Minibinder variants against dihydroneopterin aldolase

Target, dihydroneopterin aldolase: MATIEMEVAVQTEIGIAPSEQGRVQALTVTLAVEVANRHSDAAARSGQISDTLDYGRMRQIVHEVFAERRWNLLEEVTTTIRDRIRALNHVESARVGITKYHPWADVARLTLTR

Starting binder: SGKSLKEQYAELFGERMDLQSQFQSVFNALEAAKAAGSPSEEVSRLEKELGEVGKKMQPVIRQVRDVLRKIREEAAAQ

Predicted starting complex, target first:
């Protein structure tokens, strides 16, 4: 089992708090995606792009999900990204985290992982 | 326009990338200033700058959303 980790910067409108209305905020999306060893080994031996996981598609899914609508809840967008990445060929499992920054003055960051 | 929806999406995404870079740069500078205990005037200046870049991003974000929705609707009709 091989793990692919990716950190994607996203800038978007999100959330239900009054302070979140009408503004863009920075989010960090973290992906931890597990792929079958057979696919990872095949790509290493053959060098063929068709034998490897499409890392570009994972990044594209993150941006496409955020682009579909203004999301209200981290839970919804996190689960949506996770489910779409899990639907990709050769993916055994996926965990998705999304970090908000300074949701309150005394909280430096908040991360929801699914 | 004579461009396909996918071409429009790619162009809008590219325009967003320039603004994304600006936003992220200011955001990183703001986080560094807070961590360093910088004077409140510097933090406030960076917060204002971040807000201004965010306002420039808002229409582009909406345009990307609209084109992506059209792409999805076109695919579903086929």
């Amino acid at each position: 089992m091989a793990t692919i980790e990716m950190e994607v910067a996203v800038q978007t409108e999100i959330g239900i708090a009054p302070s979140e209305q009408g503004r863009v905020q920075a989010l960090t999306v973290t992906l931890a995606v597990e792929v079958a060893n057979r696919h990872s080994d095949a790509a290493a031996r053959s060098g063929q792009i068709s034998d490897t996981l499409d890392y570009g598609r994972m990044r594209q899914i993150v941006h496409e999900v955020f682009a579909e609508r203004r999301w209200n809840l981290l839970e919804e967008v996190t689960t949506t990204i996770r489910d779409r990445i899990r639907a990709l060929n050769h993916v055994e499992s996926a965990r998705v985290g999304i970090t908000k920054y300074h949701p309150w003055a005394d909280v430096a960051r908040l991360t929801l992982t699914r | 326009s004579g461009k396909s929806l996918k071409e429009q999406y790619a162009e809008l995404f590219g325009e967003r990338m320039d603004l994304q870079s600006q936003f992220q740069s200011v955001f990183n500078a703001l986080e560094a200033a807070k961590a360093a205990g910088s004077p409140s005037e510097e933090v406030s200046r960076l917060e204002k700058e971040l807000g201004e870049v965010g306002k420039k991003m808002q229409p582009v974000i909406r345009q990307v959303r609209d084109v992506l929705r059209k792409i999805r609707e076109e695919a579903a009709a086929q």

All structures and binding outcomes here are computed predictions, and none comes from an assay.

Step 1. Applied to the parent sequence (the best design so far, here the starting binder), lysine 34 to threonine with arginine 72 to histidine is predicted to be binding-neutral. Lys34, on the binder's first helix, only grazes target His102, and Thr34 has no steady partner. On the second helix, Arg72 forms a salt bridge with target Glu68 but lies near the like charge of target Arg84, whereas His72 simply rests against Glu68. Binder Gln20 gains a hydrogen bond to target Gln11. Losing an attraction and a repulsion together may even out. Neither replacement is kept.

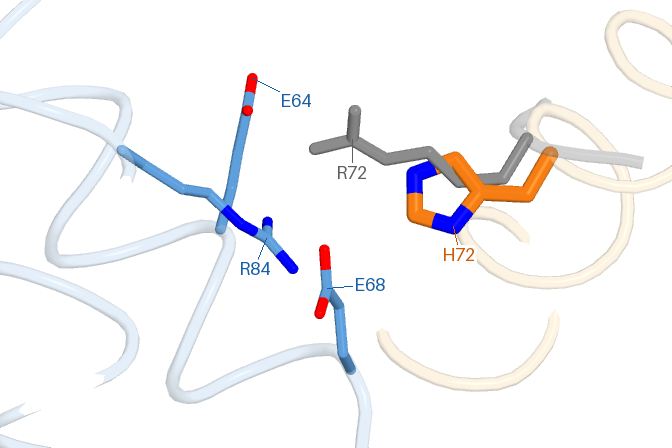
Binder arginine 72 to histidine near target Glu64, Glu68 and Arg84, with the old side chain gray, the new one orange and target residues blue. Each close-up shows one of several predicted models, with close polar atoms joined by dashes; the text goes by what most predictions agree on, which may be fewer bonds.

Step 2. The variant carries phenylalanine 23 to asparagine and lysine 34 to valine; predicted affinity decreases relative to the parent sequence. Phe23, on the first helix, lies across target Gln11, Val24, Gln25 and Ala26, while the small, polar Asn23 reaches only Gln11. Val34 loses the faint contact with target His102, and new contacts from binder Gln20 to target Val10 and the Gln11 backbone do not compensate. The missing aromatic ring is the likelier cause, though the pair does not isolate it. Both replacements are dropped.

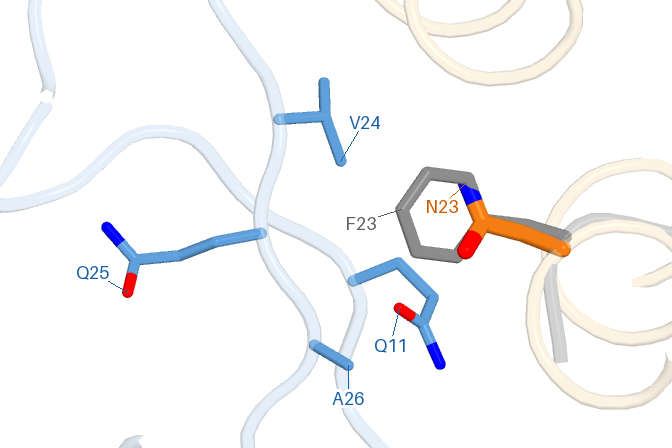
Binder phenylalanine 23 to asparagine, with target Gln11, Val24, Gln25 and Ala26.

Step 3. Methionine 57 to serine gives a binder that is modelled as on par with the parent sequence. Met57, on the second helix, sits against target Gln11 and Val24, and the shorter serine just brushes Val24. Meanwhile binder Met17 settles against target His63. Either that contact offsets the loss or the methionine at 57 contributes little. Met57 stays.

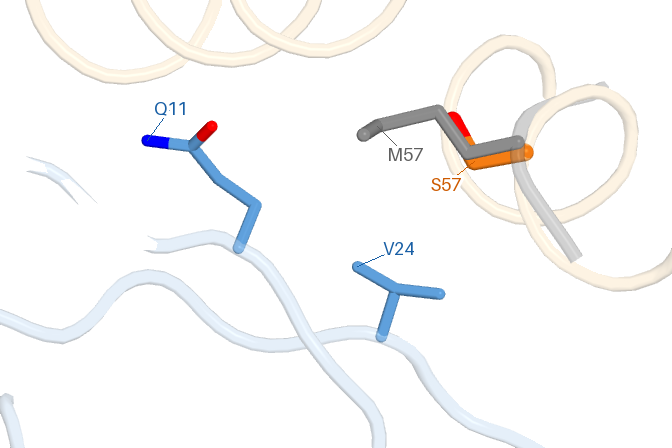
Binder methionine 57 to serine, beside target Gln11 and Val24.

Step 4. Together, arginine 16 to lysine and glutamine 58 to asparagine push predicted binding neither up nor down. On the first helix, Lys16 gives up the arginine's hydrogen bond to the target Gln11 backbone and only skims target Ala67. On the second, Asn58 keeps the hydrogen bond to the target Gly22 backbone but, being a carbon shorter, no longer bonds to or lies against target Glu13. These lost polar contacts appear dispensable, perhaps because water can substitute for them. The parent sequence is unchanged.

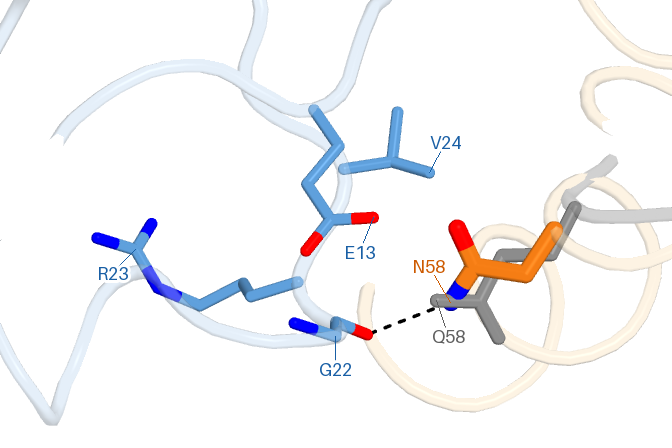
Binder glutamine 58 to asparagine, with target Glu13, Gly22, Arg23 and Val24.

Step 5. With arginine 72 to glutamate, computed binding comes out about equal to that of the parent sequence. The salt bridge to target Glu68 becomes a pairing of negative charges. Elsewhere, binder Met17 meets target His63, and binder Gln20 gains a hydrogen bond to target Gln11 as Arg16 loses its own. Tolerance of both histidine and a charge reversal suggests that charge at position 72 matters little, plausibly because the target has both Glu68 and Arg84 nearby. Arg72 remains.

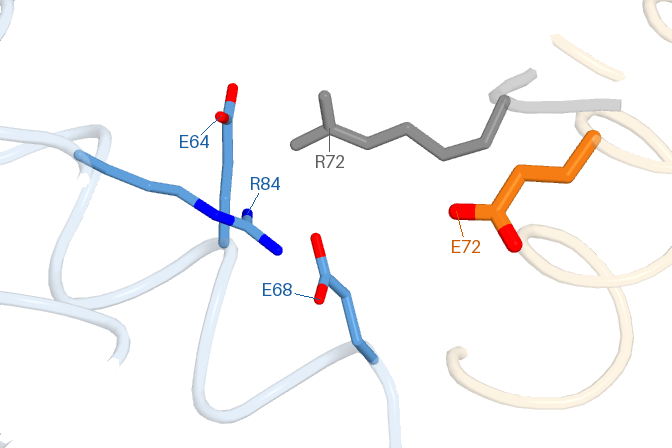
Binder arginine 72 to glutamate, near target Glu64, Glu68 and Arg84.

Step 6. Applied to the parent sequence, methionine 57 to tryptophan is predicted to disfavor binding. Trp57 still covers target Gln11 and Val24 and adds a hydrogen bond to the Gln11 backbone. Binder Arg16 switches its hydrogen bond from that backbone to target His63, and binder Gln58 comes against Val24. The contacts alone do not explain the decline. Since serine is tolerated here, the bulky indole may crowd the site. The replacement is set aside.

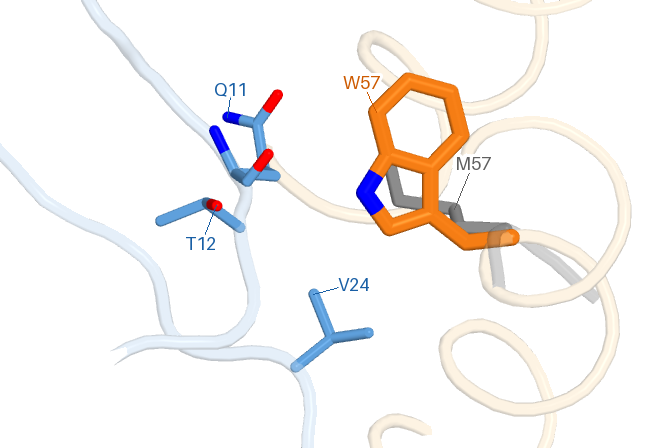
Binder methionine 57 to tryptophan, with target Gln11, Thr12 and Val24.

Step 7. The variant carries glycine 54 to alanine; modelled affinity falls relative to the parent sequence. Gly54, on the second helix, hardly meets target Val24, whereas the added methyl group presses on this loop residue. Binder Phe23 loses its contact with target Gln25, and binder Gln58 its packing against target Glu13, although binder Met17 and Gln20 gain contacts with target His63 and Gln11, respectively. Even a methyl group may be enough to alter how the helix seats against the loop. Gly54 is retained.

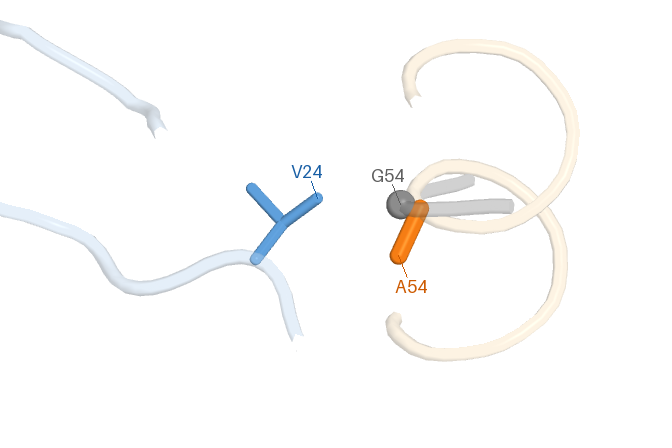
Binder glycine 54 to alanine, next to target Val24.

Step 8. Phenylalanine 27 to tyrosine is expected to make a poorer binder than the parent sequence. Either ring extends from the first helix onto the target's strand residues Ala26 and Tyr101, and the only new contact is between binder Met17 and target His63. The contacts therefore offer no explanation. One possibility is that the hydroxyl is partly buried without a hydrogen-bonding partner. Phe27 stays.

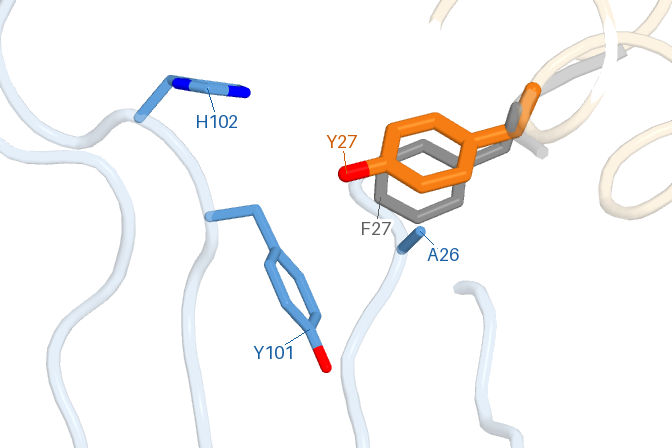
Binder phenylalanine 27 to tyrosine, with target Ala26, Tyr101 and His102.

Step 9. Arginine 65 to tryptophan pushes predicted binding upward. Arg65, on the second helix, lies along target Ala67, Glu68, Arg69 and Arg70, where a helix runs into a loop. Trp65 keeps the packing with Ala67, Arg69 and Arg70 and adds hydrogen bonding to the target backbone at Phe66 and Arg69. Binder Gln24 and Val64 now meet target Ala9 and Ala67, respectively, while binder Arg16 loses its bond to the target Gln11 backbone. The indole probably suits this site because it offers a broad surface and a hydrogen-bond donor without putting positive charge beside the target's arginines. Trp65 enters the parent sequence.

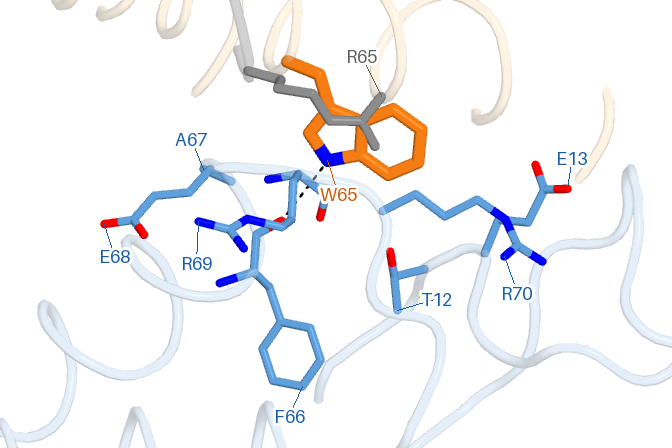
Binder arginine 65 to tryptophan, with target Thr12, Glu13 and Phe66 through Arg70.

Step 10. With arginine 16 to phenylalanine and phenylalanine 27 to tyrosine, computed binding comes out far weaker than for the parent sequence. Arg16 now has only glancing contacts with target Gln11, Thr12, Phe66 and Ala67, and Phe16 retains just the one with Gln11. Tyr27 stays on target Ala26 and Tyr101, while binder Gln24 leaves target Ala9. Tyr27 is unfavorable alone in step 8, and Phe16 may add to the penalty, but these modest contact changes do not account for its size. Neither is carried forward.

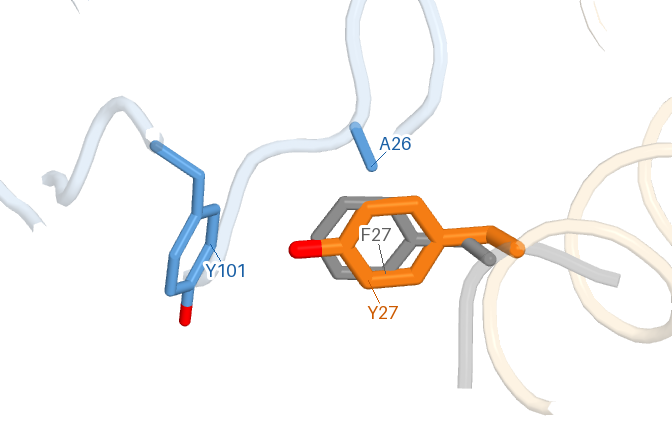
Binder phenylalanine 27 to tyrosine, beside target Ala26 and Tyr101.

Step 11. Applied to the parent sequence, glutamine 58 to tyrosine is binding-neutral in the prediction. In this background Gln58 touches target Gly22 and bonds to its backbone. Tyr58 instead hydrogen-bonds to target Glu13 and spreads over Glu13, Gly22 and Val24. The wider coverage may be offset by the lost backbone bond or the cost of fitting a large ring. The tyrosine is not adopted.

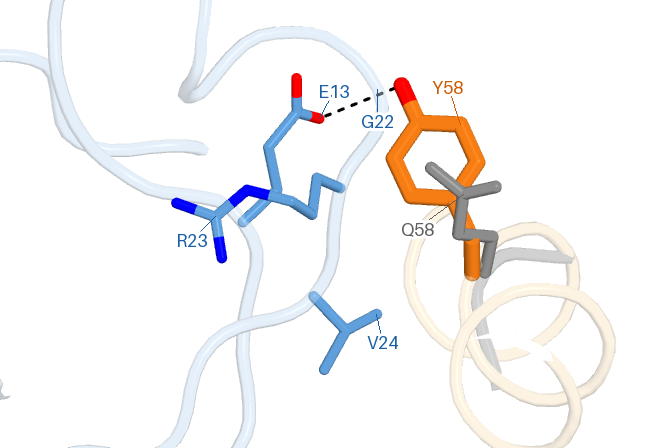
Binder glutamine 58 to tyrosine, with target Glu13, Gly22, Arg23 and Val24.

Step 12. The variant carries arginine 16 to phenylalanine and leucine 68 to tyrosine; predicted affinity decreases relative to the parent sequence. Phe16 again only grazes target Gln11. Leu68, on the second helix, rests on target Ala67 and Glu68, while Tyr68 meets only Glu68. Binder Arg72 loses its packing against Glu68, and binder Gln24 gains packing against Gln11. Phe16 is shared with the unfavorable pair in step 10, but a bulky ring at 68 could also be responsible. Both are dropped.

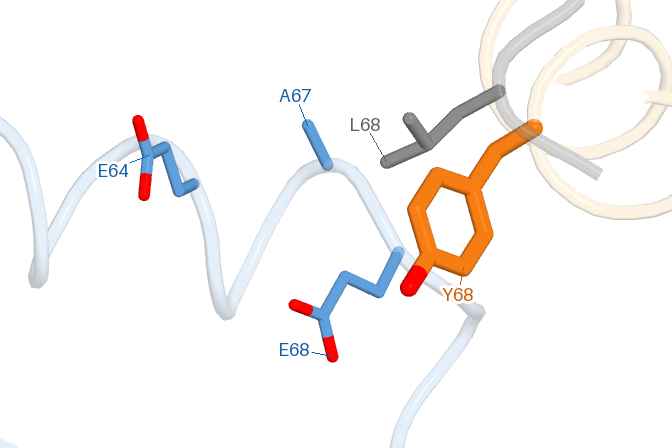
Binder leucine 68 to tyrosine, near target Glu64, Ala67 and Glu68.

Step 13. Glutamine 58 to leucine is expected to make a better binder than the parent sequence. Leu58 gives up the hydrogen bond to the target Gly22 backbone and nestles against the target's loop residues Glu13, Gly22 and Val24. Tyrosine reaches the same residues without benefit, so coverage alone is not the explanation. A compact nonpolar side chain may fit better, with no polar group to strip of water. Leu58 joins Trp65 in the parent sequence.

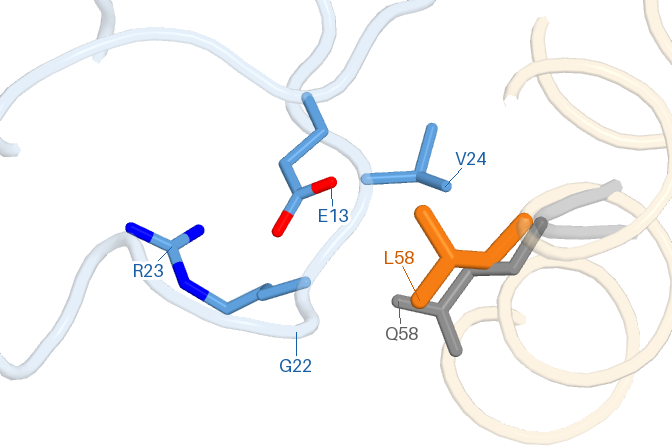
Binder glutamine 58 to leucine, with target Glu13, Gly22, Arg23 and Val24.

Step 14. Leucine 68 to isoleucine leaves modelled binding essentially where it is. Leu68 now leans on target Glu68 alone, and the beta-branched isoleucine makes only light contact with target Ala67 and Glu68. Close packing at this position seems to contribute little. The parent sequence keeps leucine.

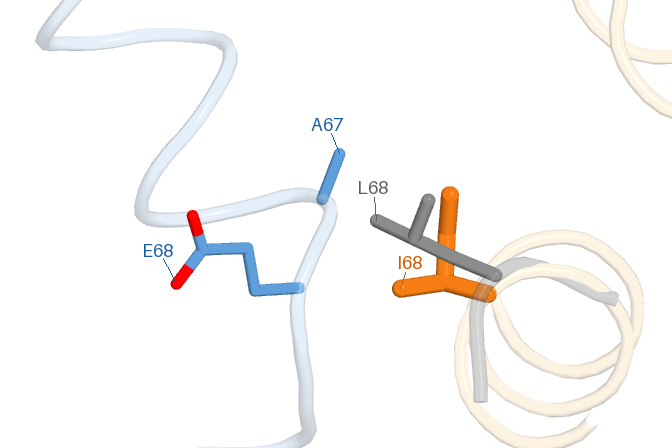
Binder leucine 68 to isoleucine, beside target Ala67 and Glu68.

Step 15. With glutamine 20 to glycine and leucine 68 to alanine, predicted binding comes out stronger than for the parent sequence. Gly20, on the first helix, retains only a trace of the glutamine's contact with target Gln11, while Ala68 still reaches target Glu68. The gains lie elsewhere: binder Phe13 settles on target His63 and Ala67, and binder Met17 on His63. Smaller side chains may let the binder sit closer to this target helix, though neither replacement can be credited alone. Both are carried forward.

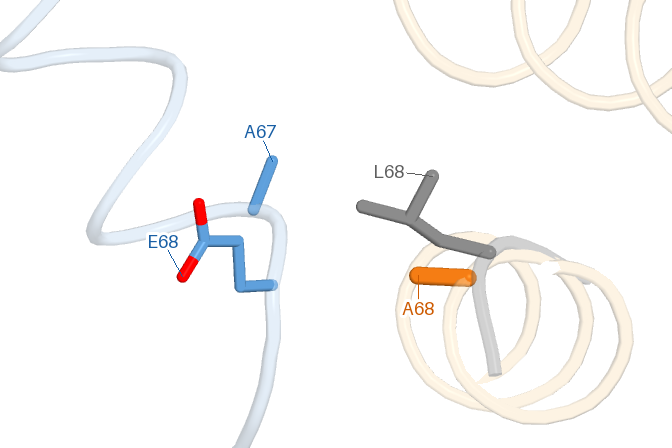
Binder leucine 68 to alanine, beside target Ala67 and Glu68.

Step 16. Applied to the parent sequence, leucine 58 to isoleucine with isoleucine 61 to leucine is computed to be binding-neutral. Ile58 keeps target Glu13, Gly22 and Val24 and adds Arg23. One helical turn along, Leu61 keeps target Thr12 but loses Val24. Binder Gln24 gains packing against target Gln11, while binder Arg16 loses the hydrogen bond it has regained to that residue's backbone. These isomers appear to redistribute similar nonpolar contact, and neither is kept.

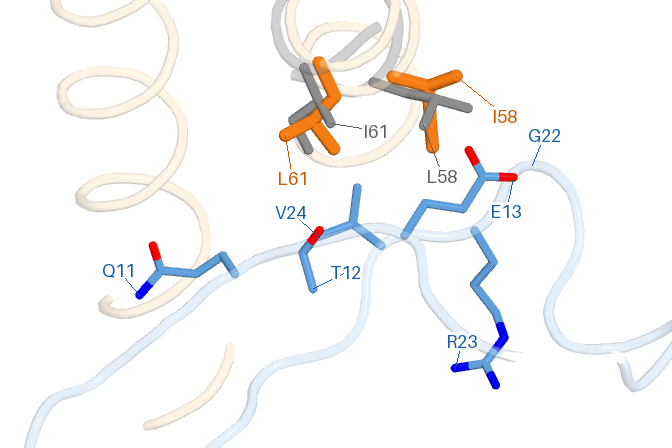
Binder leucine 58 to isoleucine and isoleucine 61 to leucine, with target Gln11 through Glu13 and Gly22 through Val24.

The best design overall is that of step 15, which carries Gly20, Leu58, Trp65 and Ala68. It is predicted to bind far better than the starting binder, and its interface is modelled with confidence.

Final binder: SGKSLKEQYAELFGERMDLGSQFQSVFNALEAAKAAGSPSEEVSRLEKELGEVGKKMLPVIRQVWDVARKIREEAAAQ

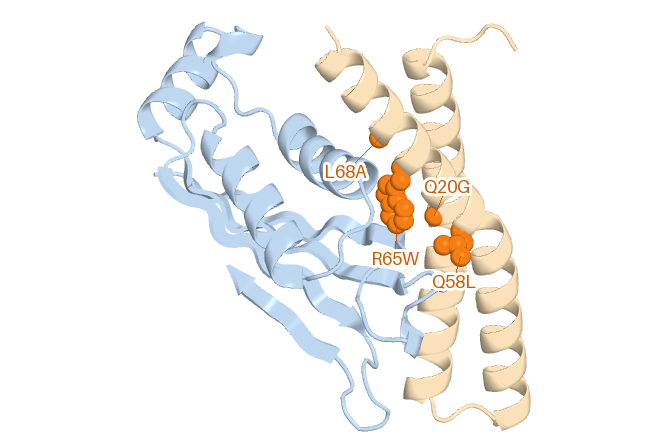
The whole final complex, with the target pale blue, the binder pale orange and side chains that differ from the start as orange spheres.

The predictions favor a largely nonpolar binding face spread over both helices. On the first, they favor phenylalanine at 23, over target Gln11, Val24 and Ala26, and at 27, against target Ala26 and Tyr101, with binder Phe13 and Met17 covering target His63. On the second, they favor a medium-sized aliphatic residue at 58, supported by another at 61, and tryptophan at 65, where it reaches the target backbone at Phe66 and Arg69. Small residues at 20 and 68 are favored as a pair.

Charge at binder position 72 appears to matter little. The polar links from binder Gln24, Glu31 and Arg62 to target Gln11, His102 and Glu13, respectively, appear in both the starting and final models, but their worth is untested. The predictions argue against alanine at 54, tryptophan at 57 and tyrosine at 27. On the less certain evidence of paired replacements, they also discourage asparagine at 23, phenylalanine at 16 and tyrosine at 68.